What makes a better antibody against a bacterial plasmid stabilization protein

The antibody Fv studied here covers a mostly helical surface of a bacterial plasmid stabilization protein, along with the edge of a strand. The surface mixes hydrophobic side chains with charged and polar ones. All structures and binding outcomes are computational estimates, and none has been measured.

Target: MYNLIIRPRAEKHFAKLPQKLQERVLKGLRKLESDPFQAGLDIKKLAGTQRSYRLRISEIRVIYQLDTNSHQVSVEDIDFRRTTTY

Starting design: VH: EVQLVESGGGLVQPGGSLRLSCAASGFDFDLYLIHWVRQAPGQGLEWVAYIATDNLGTSYADSVKGRFTISADTSKNTAYLQMNSLRAEDTAVYYCARMLGLRAPGFNLNKLDYWGQGTLVTVSS VL: DIQMTQSPSSLSASVGDRVTITCRASQSIGNSLAWYQQKPGKAPKLLIYSADILQSGVPSRFSGSRSGTDFTLTISSLQPEDFATYYCQQFDYSSSRLTFGQGTKVEIK

Structure prediction before any mutation:
């Protein structure tokens, strides 16, 4: 069981999401809390980083740092997935 | 459609007990904290207790600690408030309300976005 | 516990007036503050959360702001349906406790 913390940028973005997406993001974050290594999560390790990962949930990406020694997940960003620029 | 329906209110003598229910539907119950908030006649809102429906963690206001117990049956999407050793000052309309999120820092949005219509508890001789 | 000091306790206003209600927290709470409207015999209704985010379905004449530990609810042009009592609310994660302000009654002048 991991402890979740949310950084100010991520908290601000999460608060502005439509409620349906907030619920979906929380379901995904609960899965990270229970087991950040569980199968079925759309996770990629971010290249050039030691402990940063990206979790995708619908059109939302969650950027987090994982500390296996302290059992912490630090959510750094929650935002819409980047699409092509218009 | 989201619904929260309180029941179990009524008239009780001081020292008596009542059990309130908050039946929830139309949303994912285990993503929410369920709060009880009361309002005495002509007075403001007073928070009573909450339960986190995912791990059954609880918290109580000092005014009710030791006398009231909040619980939930997640199979029935229902929260309960067991009220013992009731006093005249416990007379109020009791609302249940939901709050999206976890009890972890920053993950609850600190908003009670849906409230029931309330159930009246009168504690009188 | 964190105290929420809400002011004024009541005010009288006319339709079309700009109304401002304040809450002050006894210590830092970041943006963790919500505003509610309550009419007699009804449950409270959420207006604003996270200090300045408008709840879905709430008219845009309502807005919230923060300066340090001072929080403000503003109604830009008061409508007949806005005569009600307003409450601020915070949730203190460290104590797992929730506190309401004492309320502000907005009455017809």
């Amino acid at each position: 069981m991991y402890n979740l913390i949310i950084r100010p940028r991520a908290e601000k973005h999460f608060a502005k999401l439509p409620q349906k997406l907030q619920e979906r993001v929380l379901k995904g974050l609960r899965k990270l809390e229970s087991d950040p290594f569980q199968a079925g999560l759309d996770i990629k390790k971010l290249a050039g980083t030691q402990r940063s990962y990206r979790l995708r949930i619908s059109e939302i990406r969650v950027i987090y740092q994982l500390d296996t020694n302290s059992h912490q997940v630090s959510v750094e960003d929650i935002d819409f997935r980047r699409t092509t620029t218009y | 459609e989201v619904q929260l329906v309180e029941s179990g209110g009524g008239l009780v003598q001081p020292g008596g007990s009542l059990r309130l229910s908050c039946a929830a539907s139309g949303f994912d119950f285990d993503l929410y904290l369920i709060h009880w908030v009361r309002q005495a006649p002509g007075q403001g809102l007073e928070w009573v207790a909450y339960i986190a429906t995912d791990n059954l963690g609880t918290s109580y206001a000092d005014s009710v600690k030791g006398r009231f117990t909040i619980s939930a049956d997640t199979s029935k999407n229902t929260a309960y408030l067991q009220m013992n050793s009731l006093r005249a000052e416990d007379t109020a309309v009791y609302y249940c309300a939901r709050m999206l999120g976890l009890r972890a820092p920053g993950f609850n949005l600190n908003k009670l976005d849906y409230w029931g219509q309330g159930t009246l508890v009168t504690v009188s001789s | 516990d964190i105290q929420m000091t809400q002011s004024p306790s009541s005010l009288s206003a006319s339709v079309g007036d700009r109304v401002t209600i304040t809450c002050r927290a006894s210590q830092s709470i970041g943006n963790s503050l919500a505003w509610y409207q309550q009419k007699p015999g009804k449950a409270p209704k959420l207006l604003i959360y996270s200090a300045d985010i408008l709840q879905s379905g709430v008219p845009s004449r309502f807005s919230g702001s923060r300066s340090g530990t001072d929080f403000t609810l503003t109604i830009s042009s008061l409508q007949p349906e806005d005569f009600a009592t307003y409450y601020c609310q915070q949730f203190d994660y460290s104590s797992s406790r929730l506190t309401f302000g004492q309320g502000t009654k907005v009455e017809i002048k």

Numbering runs sequentially along each chain and follows no antibody scheme. Binder residues are marked VH or VL, and unmarked residues are the target's. Initially, VH Asp28 and VH Asp54 form salt bridges with Lys27 and Arg30, while CDR-H3 rests against Ile6, Phe14, Ala15 and Leu26. Each trial changes the running best and is compared with it.

1. What does VH L109Y do in CDR-H3? It is predicted to destabilize the complex. The leucine lies against Phe14 and Ala15, and the tyrosine keeps both contacts while reaching Gln22. The larger, more polar ring may fit less comfortably despite touching more. The starting design remains the running best.

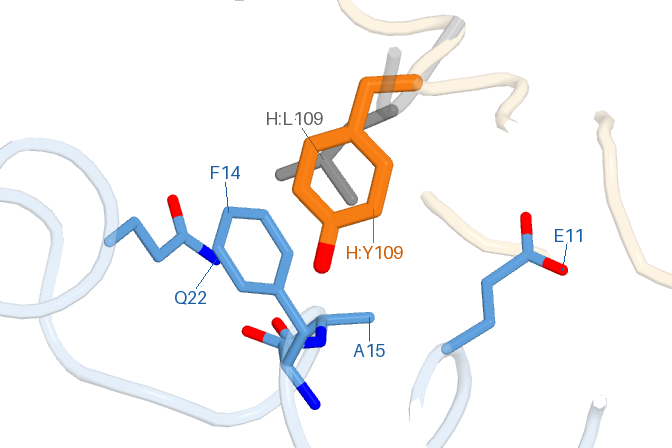
VH L109Y near Glu11, Phe14, Ala15 and Gln22, with the old side chain gray, the new one orange and target residues blue. Here and below, any dashes link polar atoms that lie close in one sampled model; the discussion ignores those that don't recur across predictions.

2. How does VH L56G+G101N, in CDR-H2 and CDR-H3, fare? Predicted affinity increases, and this becomes the running best. VH position 56 has no lasting contact either way. VH Gly101 only grazes Leu26, whereas the asparagine makes a backbone hydrogen bond to Arg30. Gln19 exchanges a bond from VH Tyr32 for bonds from VH Gly26 and VH Arg98. Neither change can take the credit alone.

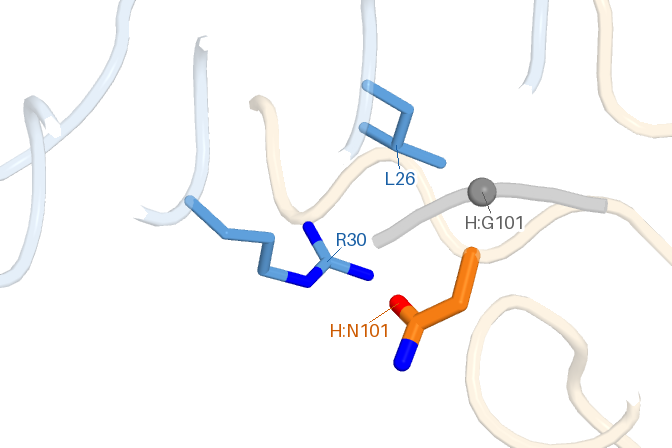
VH G101N beside Leu26 and Arg30.

3. What if VH A104L in CDR-H3 joins VL Y49L in the framework? The pair is predicted to diminish binding. VH Leu104 extends the alanine's Ile6 contact to Leu4 and Leu29, but VH Arg103 loses its salt bridge with Glu33. VL position 49 gives up a faint contact with Ala15. The extra hydrophobic packing may not repay these losses.

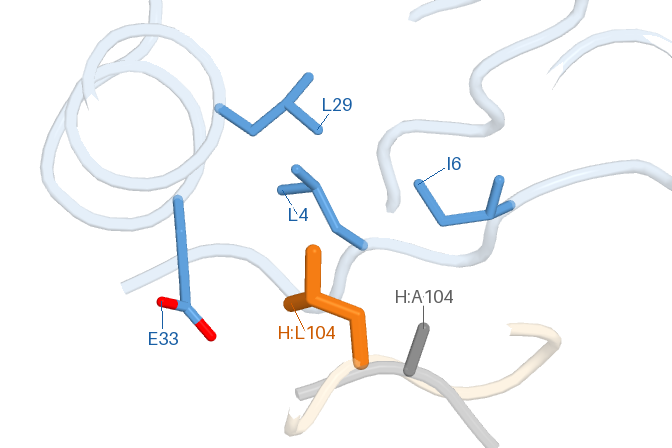
VH A104L with Leu4, Ile6, Leu29 and Glu33.

4. What follows from VH F27W in CDR-H1 together with VL Y49N? Predicted affinity decreases. VH Phe27 brushes Gln19 and Glu23, the tryptophan only Glu23, and VL Asn49 falls away from Ala15. VH Tyr32 replaces VH Gly26 in bonding to Gln19. These small shifts offer no clear explanation.

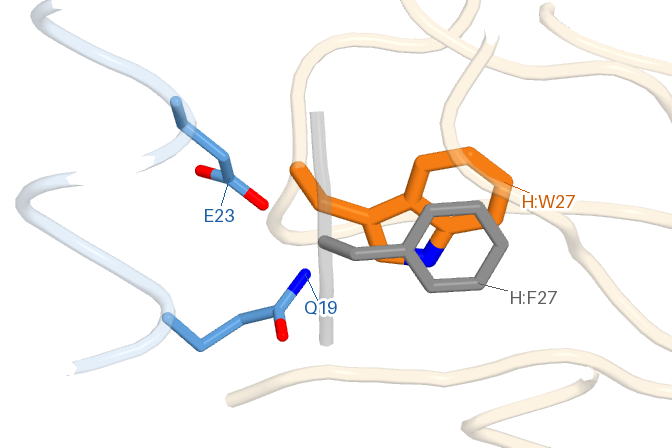
VH F27W near Gln19 and Glu23.

5. How does the target take to VH F27R+R103H, in CDR-H1 and CDR-H3? The changes are predicted to destabilize the complex. VH Arg27 brings a positive charge close to Lys27. VH His103 relieves the arginine's like-charge approach to Arg30 and hydrogen-bonds to Arg30 and Glu33, but forfeits the Glu33 salt bridge. Either the new repulsion or the lost charge pair could be responsible.

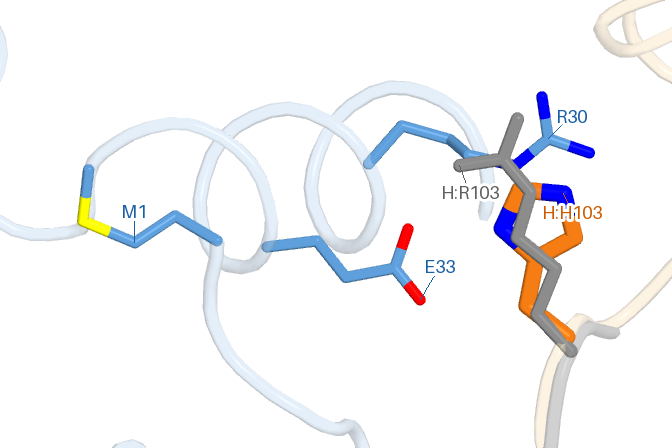
VH R103H with Met1, Arg30 and Glu33.

6. What about VH N101A+A104L, both in CDR-H3? Predicted affinity decreases sharply. VH Ala101 keeps the backbone bond to Arg30, and VH Leu104 adds Leu4 to its Ile6 contact. However, VH Arg103 loses both Arg30 packing and the Glu33 salt bridge. That bridge also vanishes in trial 3, suggesting that the leucine displaces its neighbour.

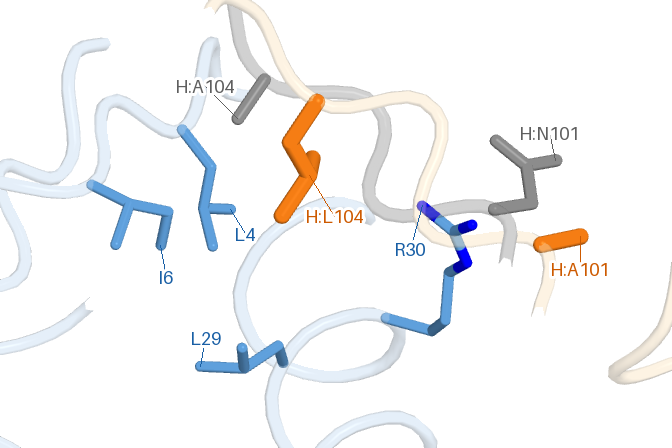
VH N101A+A104L with Leu4, Ile6, Leu29 and Arg30.

7. What does VH N101S do by itself? It is predicted to diminish binding greatly. The backbone bond to Arg30 survives, yet VH Leu102 shifts from Phe14 toward Leu4 and Leu29, and VH Gly26 and VH Arg98 release Gln19. Since serine and alanine both keep the backbone bond, the asparagine side chain may matter for shaping the loop.

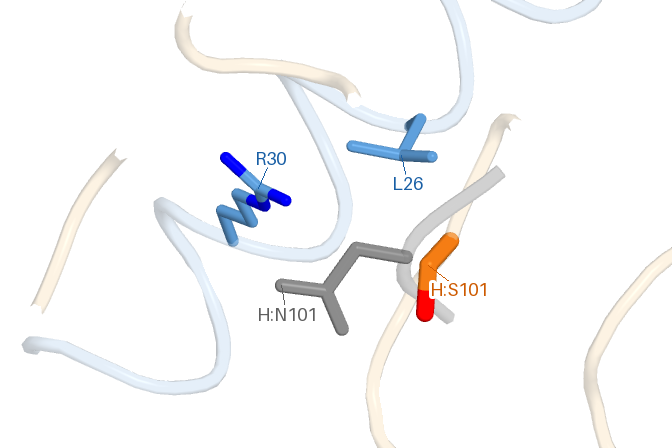
VH N101S beside Leu26 and Arg30.

8. Does VL Y49F make a difference? Predicted affinity is essentially unchanged. Without the hydroxyl, the ring goes from skimming Ala15 to resting against it. The hydroxyl appears dispensable here, but the running best keeps its tyrosine.

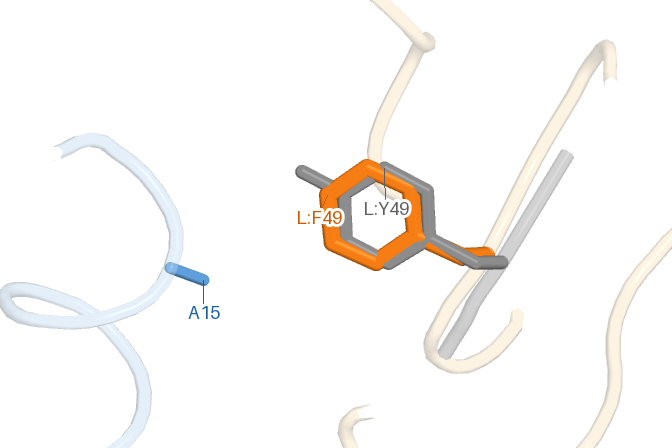
VL Y49F beside Ala15.

9. What comes of VH L102I in CDR-H3? It is predicted to stabilize the complex and is carried forward. Both isomers contact Phe14 and Leu26. With isoleucine, VH Ala104 gains Leu4, while VH Leu109 loses Phe14. Branching nearer the backbone may seat the loop better on this hydrophobic patch, though the contacts alone do not show why.

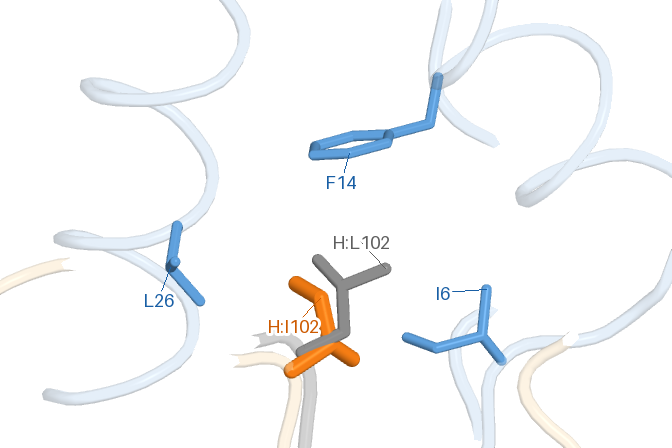
VH L102I with Ile6, Phe14 and Leu26.

10. How does VH L31Q+N108H, in CDR-H1 and CDR-H3, compare? Predicted affinity decreases steeply. VH Gln31 retains the leucine's contacts with Glu23, Leu26 and Lys27 and adds a hydrogen bond to Arg30. VH His108 preserves the asparagine's bonds and packing with Glu11. VH Ala104 loses Leu4, but the contacts hardly explain so large a drop. Placing a polar amide against Leu26 may be costly.

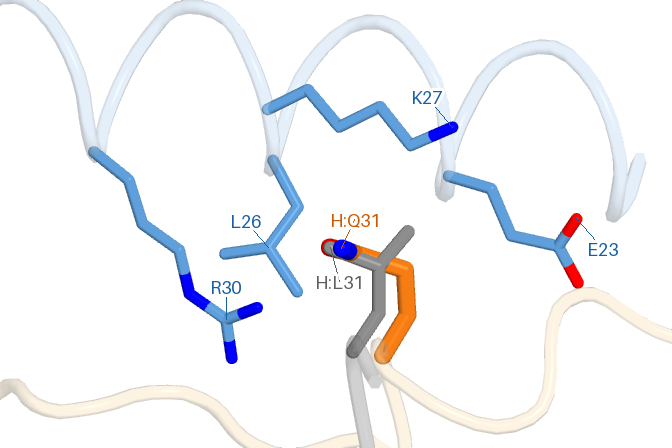
VH L31Q with Glu23, Leu26, Lys27 and Arg30.

11. And VH N108V alone? It is predicted to destabilize the complex severely. The asparagine hydrogen-bonds to Glu11 through both backbone and side chain, while valine holds no lasting contact. VH Leu109 also leaves Glu11, and two bonds to Gln19 disappear. A side chain that can donate a hydrogen bond probably helps anchor the loop to this carboxylate.

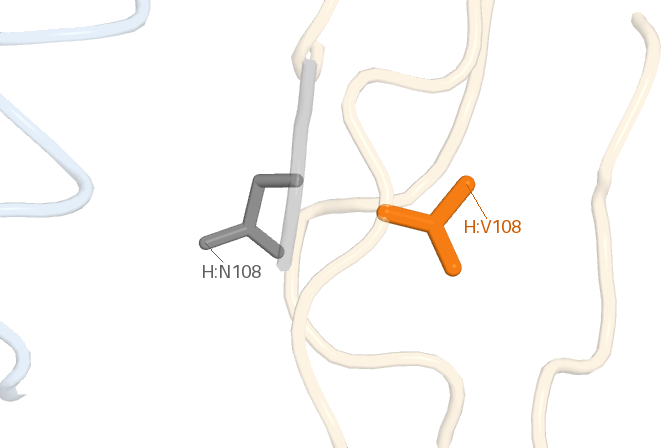
VH N108V, with the old binder laid onto the new pose and no target residue near enough to draw.

12. What happens with VH F27N+D54N, in CDR-H1 and CDR-H2? The pair is predicted to diminish binding markedly. VH Asn27 loses the ring's light touch on Gln19 and Glu23, and VH Ile102 loses Leu26. VH Asn54 resembles aspartate in shape but lacks its charge, so the Arg30 salt bridge goes. That is a plausible cause, although it is not isolated.

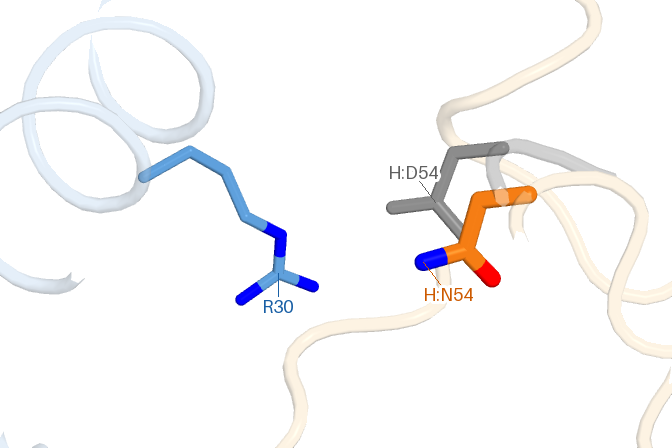
VH D54N near Arg30.

13. Where does VH D30P+F107V, in CDR-H1 and CDR-H3, lead? Predicted affinity holds about level, and the pair is not kept. Proline gives up only a marginal Arg30 contact. Valine keeps the phenylalanine's Ile6 contact but not Glu11. An aromatic ring seems unnecessary at VH position 107, unless the two changes offset each other.

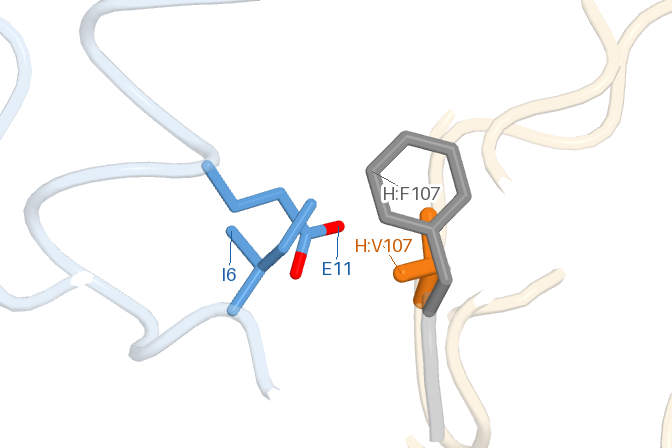
VH F107V with Ile6 and Glu11.

14. What is the effect of VH R98F+L109F in CDR-H3? Predicted affinity decreases. VH Phe98 cannot make the arginine's hydrogen bond to Gln19. VH Phe109 keeps Ala15 but trades Glu11 for Phe14, and VH Asn108 loses its side-chain bond to Glu11. Either ring could be costing polar anchorage.

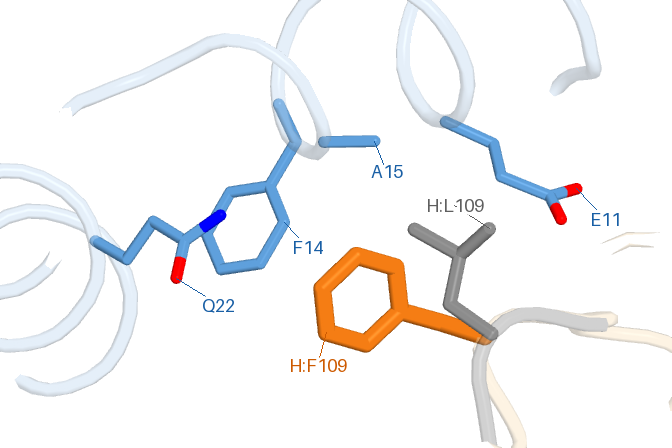
VH L109F with Glu11, Phe14, Ala15 and Gln22.

15. Does VH D28N in CDR-H1 matter? It is predicted to leave binding much the same, so aspartate stays. The aspartate pairs with Lys27 but also sits near the negative Glu23, whereas asparagine simply lies against Glu23. Losing an attraction and a repulsion together may balance out.

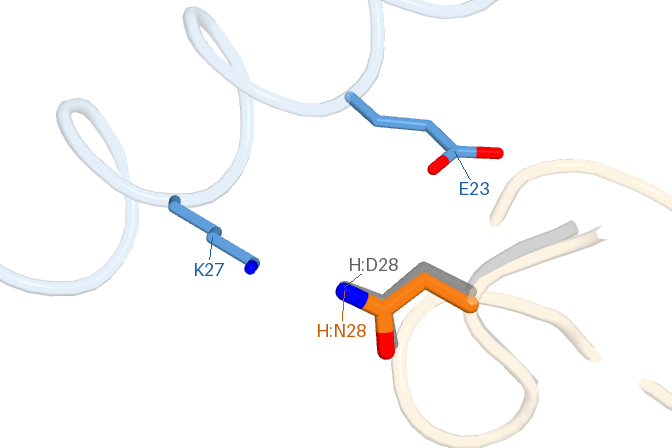
VH D28N between Glu23 and Lys27.

16. How does VH L109W perform? It is predicted to destabilize the complex. The leucine's contacts with Glu11 and Ala15 become contacts with Phe14, Ala15 and Gln22, and VH Asn108 stops packing against Glu11. As with tyrosine in trial 1, a bulky ring reaches farther but apparently fits less well.

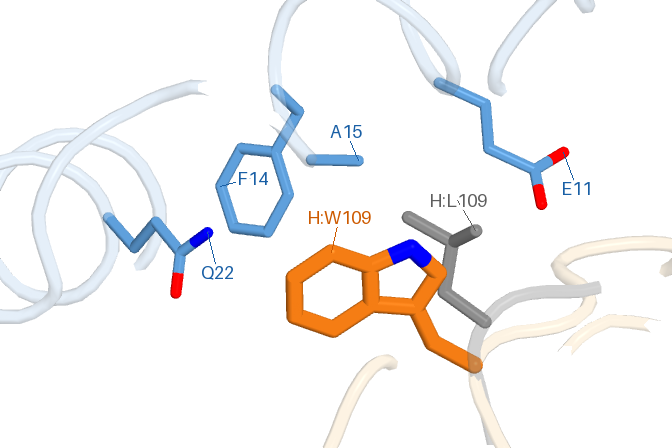
VH L109W with Glu11, Phe14, Ala15 and Gln22.

17. What results from VH D28G+F107L? These changes are predicted to diminish binding. VH Leu107 preserves the ring's contacts with Ile6 and Glu11. VH Gly28 replaces the Lys27 salt bridge with a backbone bond to Glu23. Trial 15 suggests that bridge is expendable, so added flexibility or a subtler packing difference may be the cause.

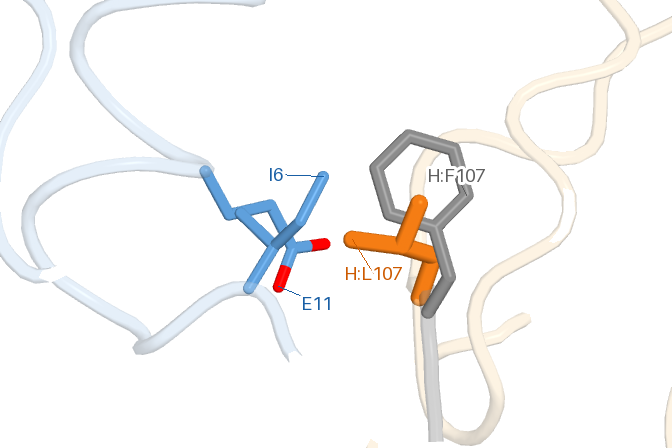
VH F107L with Ile6 and Glu11.

18. What does VH D54L+F107I bring? Predicted affinity decreases substantially. VH Leu54 loses the Arg30 salt bridge and finds no other partner, while VH Ile107 keeps Ile6 but loses Glu11. Valine shows that same pattern in the neutral trial 13, so suspicion falls on the missing aspartate, as in trial 12.

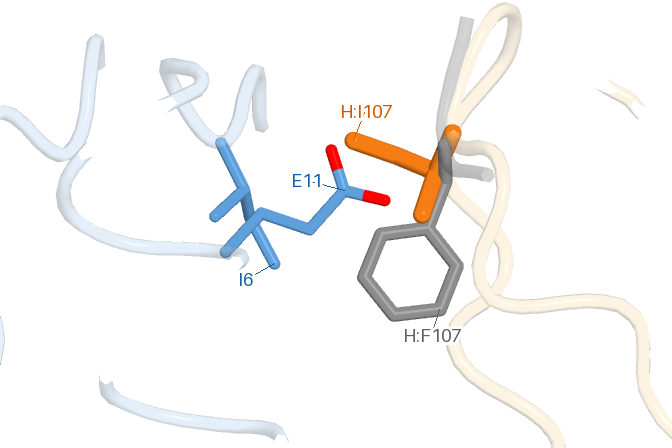
VH F107I with Ile6 and Glu11.

The best design overall comes from trial 9 and carries VH L56G+G101N+L102I. Its modelled interface is confident, and its predicted affinity is far above that of the start.

Final design: VH: EVQLVESGGGLVQPGGSLRLSCAASGFDFDLYLIHWVRQAPGQGLEWVAYIATDNGGTSYADSVKGRFTISADTSKNTAYLQMNSLRAEDTAVYYCARMLNIRAPGFNLNKLDYWGQGTLVTVSS VL: DIQMTQSPSSLSASVGDRVTITCRASQSIGNSLAWYQQKPGKAPKLLIYSADILQSGVPSRFSGSRSGTDFTLTISSLQPEDFATYYCQQFDYSSSRLTFGQGTKVEIK

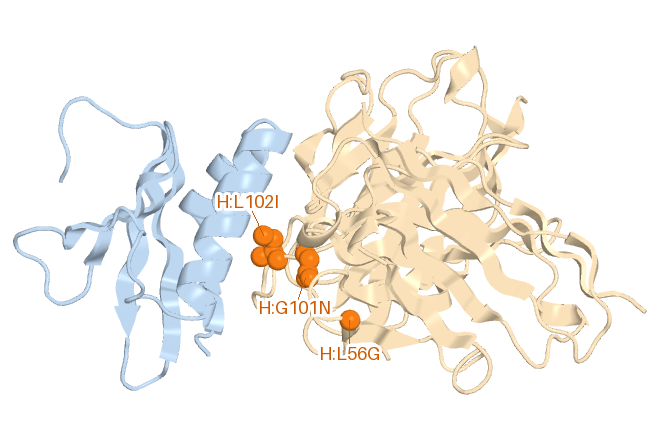
The final complex, with the target pale blue, the binder pale orange and side chains that differ from the start as orange spheres.

What does this target want from a binder? The predictions favor a CDR-H3 that lays aliphatic side chains on its hydrophobic patch, with VH Leu100 and VH Ile102 against Phe14 and Leu26, and VH Leu31 joining from CDR-H1. They also favor a small VH Ala104 by Leu4, a hydrophobic residue at VH position 107 by Ile6, and leucine at VH position 109 by Ala15.

Around that patch, they favor VH Asn101 by Arg30 and VH Asn108 at Glu11, where single replacements carry large predicted costs. Paired changes give less direct support for an acidic VH Asp54 opposite Arg30 and for basic VH Arg103 and VH Arg98 at Glu33 and Gln19. VH position 28 tolerates asparagine, and VL position 49 tolerates phenylalanine.

The predictions argue against aromatic rings at VH position 109, extra bulk at VH position 104, and removing the charges that face Arg30 and Glu33. Added contacts alone are a poor guide, since several larger side chains touch more of the target in designs with lower predicted affinity.